# Designing a minibinder against a MarR family regulator

The target is a DNA-binding transcriptional regulator of the MarR family, from Sphingomonadaceae.

Target sequence: MVDHDRAFSYLSEIRPAFLGHLASRLDTLIGRQTKAMLIHAGAQTPGRSVSVMLFLLKHGEASIADMARRDGQSHQLVASRIGPLEKLGLLAVSVDPDDERRKLCRLTSDGRADAKIVERVSREVARTLSTLNQELGFDLMDAIELAEKSLSRIPLYER

Starting binder, 94 residues: SSYGGVDFKDLLEAMEKGAIKLHKAAVKNPKYVEAVNIIERAQDKIAVDPIEYGNDEVQLLKSLNEYLEEQFGISLKEFYQMVKDLIKEVEAQE

Computed backbone of the complex, before any changes:
């Protein structure tokens, strides 16, 4: 059954306190639909590794630290995505010859082919989400980013 | 370590195998698409949770169970069994 119209409607006045939960549900929904598109297009890239593949496609070679810094993701999280991609044969890891503490990642030829599929799907998702903004009447990404910036500056407990 | 009848190491091995085999199968058969999606989301959850919870295997399994129930409506045990069953199904076709 469709929610009886809206999630948490039984909570009435306190429903807005569950904004984070609804954002998580939206992330899951978009991720599910995007993954279906990736699989249909023949991409092997796991959905959560799309950003790593696109970064390496654009930059050729990068350390885990470089990729983590780009999106504000922990080094640990990005590292956890490298192993599966290596097992799939999509990227290779080498030691930086100028700094043995540093590991460099680059796409294999199979990885580059896969990343091009990922890039094409990502463009279609972006176009579709832009159309969704027209349906909504505002830019959802801008709204989310503005909310994040505002809450970072003045936390909930200071309002 | 185990929670709800699911051993942590066994789960990780099943998810890794499933992520490869079911993804390959999903290219030609849409019945496997949602299972692949759930496996990938579960793997990401396990990768993120230690930032907050450390590497306590029981806590990680409990957190994953709640996540799966909330986001996908399945328990950890149901998820684990689903992954094993689908891998077996795909391997029978090889």
């Amino acid at each position: 059954m469709v929610d009886h119209d809206r999630a948490f409607s039984y909570l009435s006045e306190i429903r807005p306190a569950f904004l984070g939960h609804l954002a998580s549900r939206l992330d899951t929904l978009i991720g599910r639909q995007t993954k279906a598109m990736l699989i249909h297009a023949g991409a092997q890239t796991p959905g959560r590794s799309v950003s790593v593949m696109l970064f390496l496609l654009k930059h050729g070679e990068a350390s885990i630290a470089d990729m983590a810094r780009r999106d504000g993701q922990s080094h640990q999280l990005v590292a956890s995505r490298i192993g599966p991609l290596e097992k799939l044969g999509l990227l290779a890891v080498s030691v930086d010859p100028d700094d043995e503490r540093r590991k460099l990642c680059r796409l294999t030829s199979d990885g580059r082919a896969d990343a091009k599929i990922v890039e094409r799907v990502s463009r279609e998702v972006a176009r579709t989400l832009s159309t969704l903004n027209q349906e909504l009447g505002f830019d959802l990404m801008d709204a989310i980013e503005l909310a994040e910036k505002s809450l970072s500056r003045i936390p909930l407990y200071e309002r | 370590s185990s929670y709800g009848g699911v051993d942590f190491k066994d789960l990780l091995e099943a998810m890794e195998k499933g992520a490869i085999k079911l993804h390959k199968a999903a290219v030609k058969n849409p019945k496997y698409v949602e299972a692949v999606n759930i496996i990938e989301r579960a793997q990401d959850k396990i990768a993120v949770d230690p930032i907050e919870y450390g590497n306590d295997e029981v806590q990680l399994l409990k957190s994953l169970n709640e996540y799966l129930e909330e986001q996908f409506g399945i328990s950890l045990k149901e998820f684990y069994q689903m992954v094993k069953d689908l891998i077996k199904e795909v391997e029978a076709q090889e």

The site spans target helices bearing R32, K35, I39, R48, R81 and K87, along with the G42–P46 loop. All structures and outcomes here are computed, and none is measured. Mutations always refer to the binder, and each variant is built on the working design, the best so far.

## The central helix and its flanks

Binder E16 forms a salt bridge with target K87. E40, on binder helix 2, pairs with target K35, rests against P46 and hydrogen-bonds to the G47 backbone. Where does E16P/E40V land relative to the starting design?

Result: Far below it in the prediction, with no reliable placement on the target. Both carboxylates are gone, and proline may also disturb helix 1.

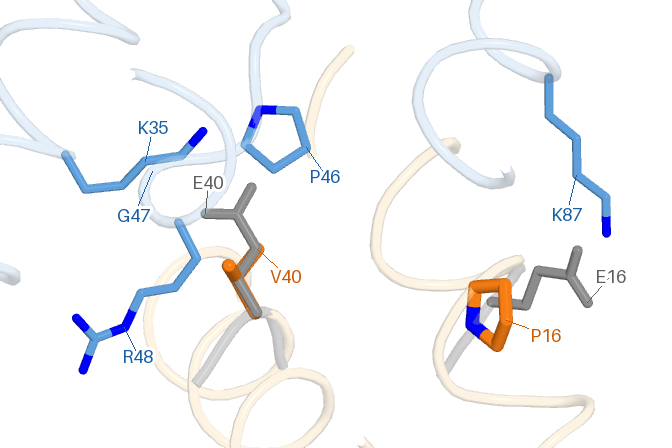
E16P/E40V overlaid on the earlier pose near target K35, P46, G47 and K87, with old side chains gray, new ones orange and target residues blue. The close-ups each come from a single predicted structure, whose polar contacts are dashed; only those that persist from model to model count as bonds in the text.

Next to E40, binder R41 pairs with target D27 and hydrogen-bonds to T28, though it lies near the like-charged R48. Would dropping E40R/R41E mean missing a better binder?

Result: No, predicted binding declines sharply, and the pose is uncertain. The swap preserves net charge but probably sets each residue against a like charge.

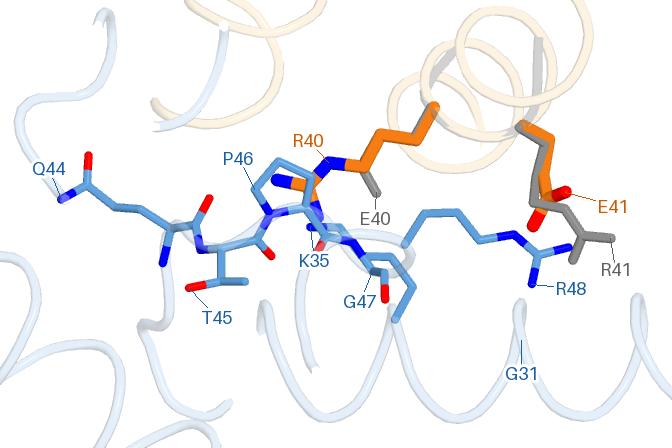
E40R/R41E overlaid on the earlier pose near target K35, P46, G47 and R48.

E40F/R41V puts hydrophobic residues in place of the same partners of target K35 and D27. What is the expected effect on binding?

Result: It is expected to diminish greatly, and no dependable pose emerges. Neither side chain can form a salt bridge, which likely explains the loss.

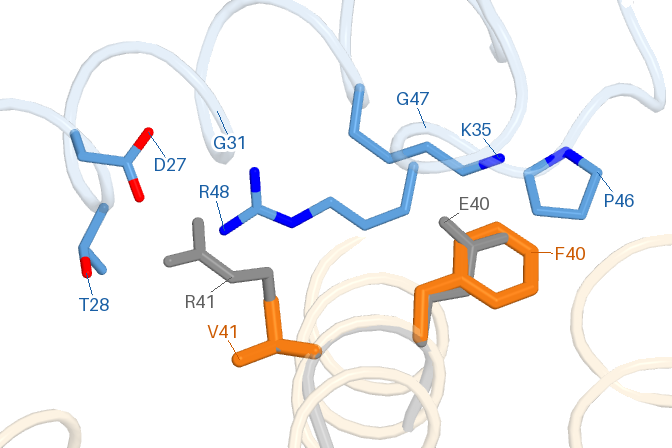
E40F/R41V overlaid on the earlier pose near target D27, T28, K35 and P46.

Binder H23 hydrogen-bonds to target K35 and the Q44 backbone, while binder Q71 does so to S24 and T28. Does H23Y/Q71N hold the target more firmly?

Result: No, less firmly in the prediction, with an unresolved placement. Tyrosine may be too bulky beside the loop, though the shorter N71 could contribute.

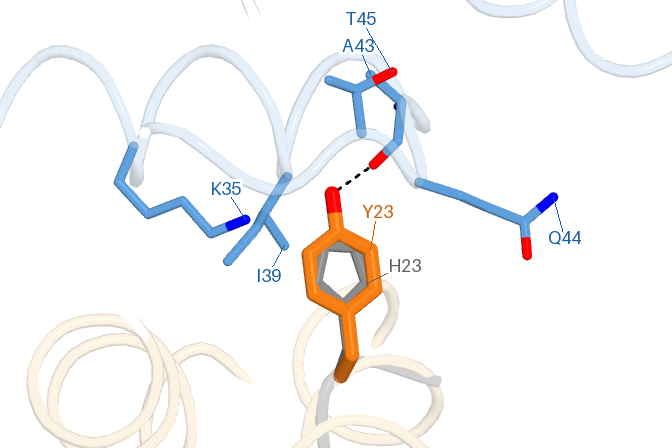
H23Y beside target K35, I39, A43 and Q44.

E40Q/E70R neutralizes the partner of target K35 and reverses the charge of binder E70, which hydrogen-bonds to target H21. Where does it land?

Result: Far below the working design in predicted binding, without a trustworthy pose. Glutamine keeps glutamate's shape, hinting that charge matters, but E70R may share the blame.

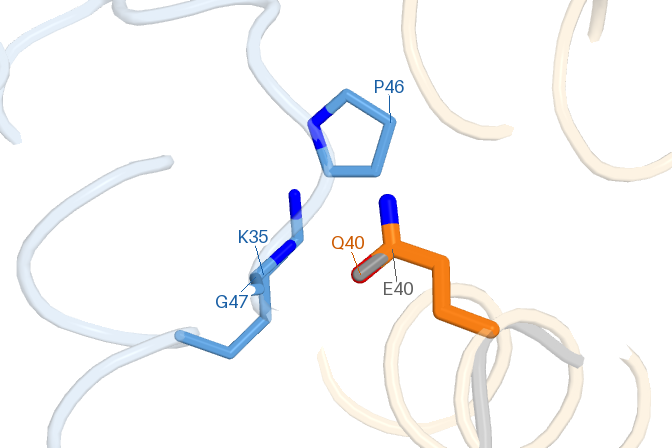
E40Q overlaid on the earlier pose near target K35, P46 and G47.

Binder N37, on helix 2, lies against target R32. Would skipping N37F mean missing a better binder?

Result: Yes, it is predicted to bind better and becomes the working design. F37 spreads across target T28, G31, R32 and K35, and binder R41 gains a hydrogen bond to the D27 backbone. Glycine's lack of a side chain probably leaves room for the ring, whose packing seems to outweigh the loss of H23's bond to K35 and Q71's packing against T28.

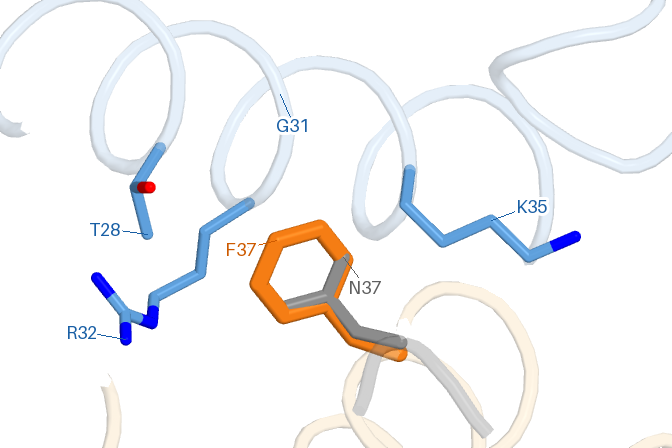
N37F among target T28, G31, R32 and K35.

## The target loop and nearby charges

Binder H23 now leans on target Q44 and hydrogen-bonds to the A43 backbone, while binder V27 only grazes I39. What is the expected effect of H23N/V27Q?

Result: Binding is expected to improve, and both mutations are carried forward. N23 keeps the A43 bond and restores one to K35. Q27 lies against I39 and G42, bonding to the G42 backbone, and binder I20 meets target L88. Amides plausibly suit the loop's exposed backbone, though neither mutation is tested alone.

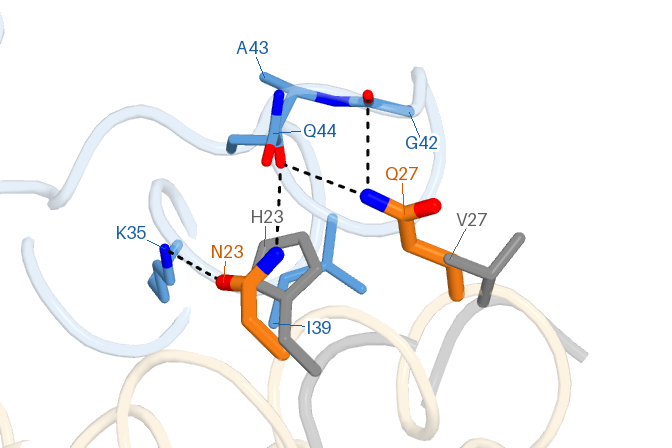
H23N/V27Q beside target K35, I39, G42, A43 and Q44.

Binder E40 still pairs with target K35, while binder E70 now scarcely reaches H21. Does E40K/E70I hold the target more firmly?

Result: No, much less firmly by prediction, and its position is unreliable. With E70 so lightly engaged, a lysine facing K35 is the likelier cause.

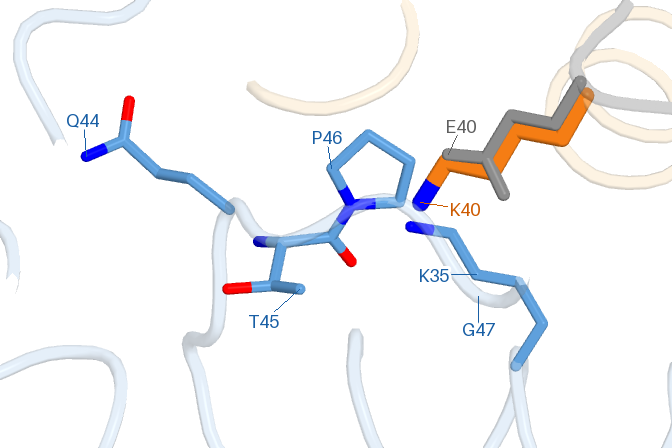
E40K overlaid on the earlier pose near target K35, P46 and G47.

Binder D44 forms salt bridges with target R48 and R81, and binder Q71 hydrogen-bonds to S24 and T28. Where does D44R/Q71E land?

Result: Below the working design in the prediction. R44 pairs with target D27 instead, binder R41 loses contact with R48, and E71 bonds only to T28. The new pairing probably fails to compensate for leaving the target arginines without their acid.

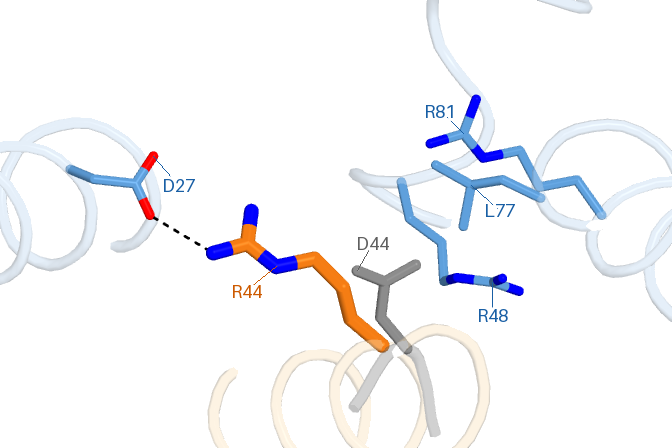
D44R among target D27, R48, L77 and R81.

## Around the rim

Neither P50, in binder helix 2, nor D56, in the following loop, touches the target consistently. Would dropping P50A/D56S mean missing a better binder?

Result: Yes, predicted binding improves, and this becomes the working design. The new residues also lack stable contacts, so the interface offers no explanation. Removing proline might steady the helix.

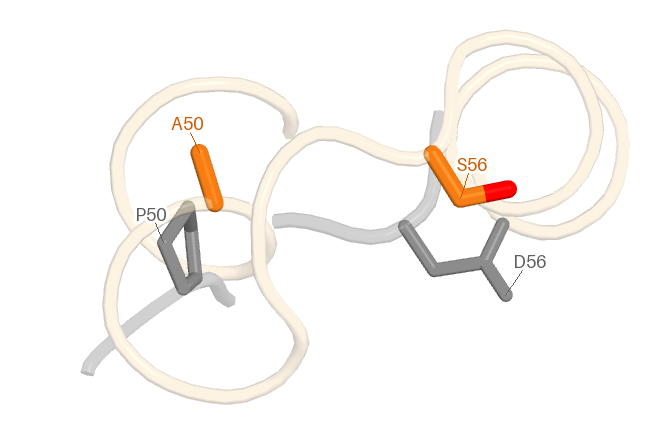
P50A/D56S, with no target residue close enough to draw.

Binder E34 forms a salt bridge with target R32, while Q59, on binder helix 3, has no regular partner. What is the expected effect of E34D/Q59E?

Result: Essentially none is expected, and the working design stays. D34 keeps the salt bridge, E59 remains unengaged, and binder F72 picks up contact with R32. Either acid appears able to reach this arginine.

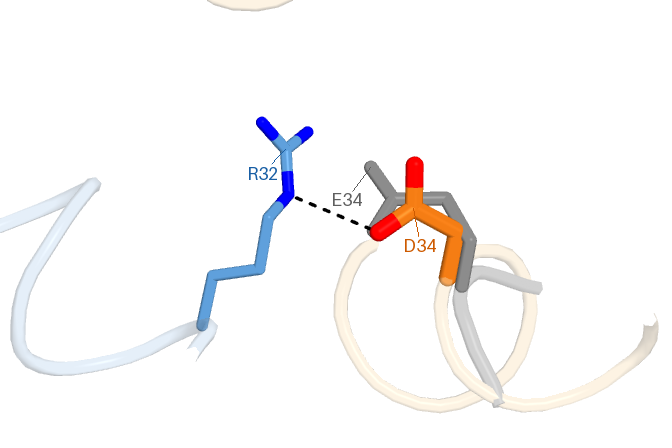
E34D beside target R32.

Binder Q27 rests on target I39 and G42 and bonds to the G42 and A43 backbone, while binder Q71 bonds to T28. Does Q27F/Q71L hold the target more firmly?

Result: No, about as firmly in the prediction, so it is set aside. F27 covers target I39, G42, A43 and Q44, and L71 meets S24 and R25. Added packing may offset the lost hydrogen bonds.

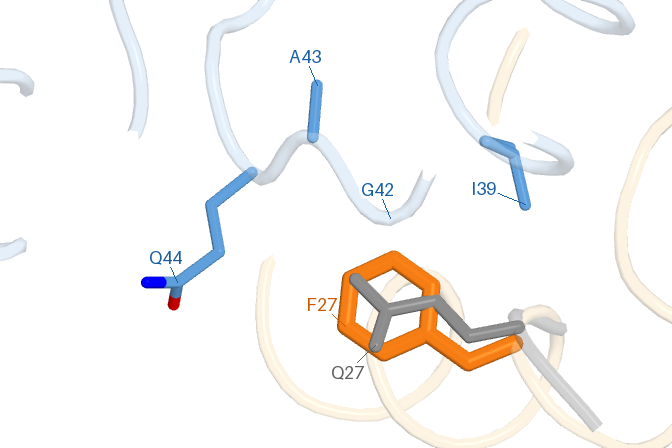
Q27F against target I39, G42, A43 and Q44.

Binder M15, on helix 1, and Q59 make no lasting target contact. Where does M15L/Q59E land?

Result: On par in predicted binding, and it is not kept. Neither replacement engages the target, which fits the unchanged outcome.

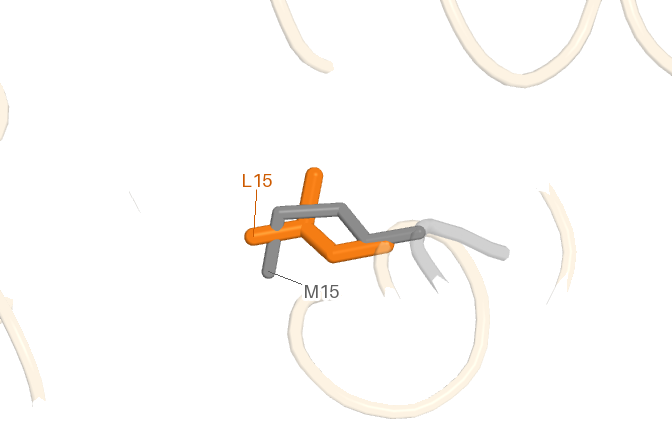
M15L, with no target residue close enough to draw.

## Helix 3, its preceding loop and helix 2

Binder N55 sits in a loop with no consistent target partner, while Q71 hydrogen-bonds to target T28. Would skipping N55Y/Q71A mean missing a better binder?

Result: Yes, it is predicted to bind better and becomes the working design. Neither new residue keeps a contact with the target, so the gain is unexplained, but Q71's hydrogen bond appears dispensable.

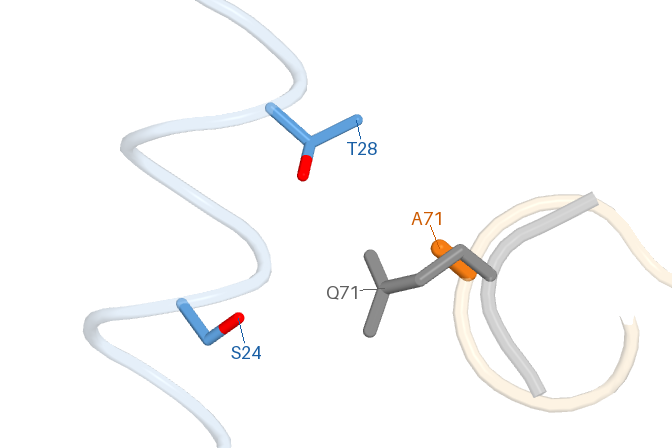
Q71A near target S24 and T28.

Binder E40 retains its contacts with target K35, P46 and the G47 backbone. What is the expected effect of E40H?

Result: Binding is expected to fall sharply, so E40 stays. H40 touches only P46. Binder N23 trades its bonds to K35 and A43 for one to the Q44 backbone, and I20 leaves L88. This lone mutation suggests that the glutamate also holds neighbouring contacts in place.

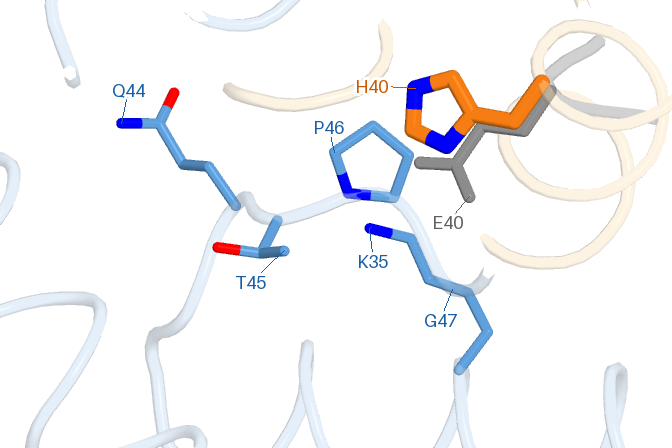
H40 replacing E40 among target K35, Q44, P46 and G47.

## What the target wants

The best design combines H23N/V27Q/N37F/P50A/N55Y/D56S/Q71A. It is predicted to bind far better than the start, with a confidently modelled interface.

Final sequence: SSYGGVDFKDLLEAMEKGAIKLNKAAQKNPKYVEAVFIIERAQDKIAVDAIEYGYSEVQLLKSLNEYLEEAFGISLKEFYQMVKDLIKEVEAQE

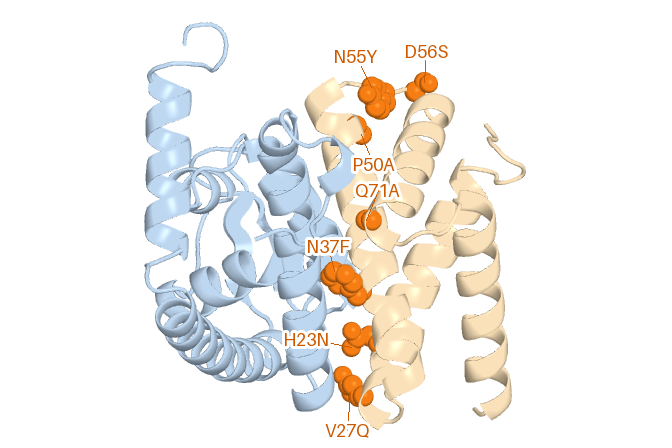
The final complex, with the target pale blue, the binder pale orange and side chains that differ from the start as orange spheres.

The predictions favor a binder built around helix 2, with glutamate at 40 facing target K35 and the G47 backbone, and phenylalanine at 37 over G31. On less direct evidence, they favor an acid at 44 for target R48 and R81, and arginine at 41 for D27. Either acid serves at 34, opposite R32.

On helix 1, they favor a compact amide at 23 and accept glutamine or phenylalanine at 27 along the target loop. Binder A26, V33 and V36 supply small hydrophobic groups around target I39, while E16 pairs with K87. Position 71 needs no polar contact.

Above all, the predictions argue against replacing E40, since every variant that does so fares far worse. A positive charge at 44, tyrosine at 23 and proline at 16 also look best avoided, although each is tested only alongside another mutation.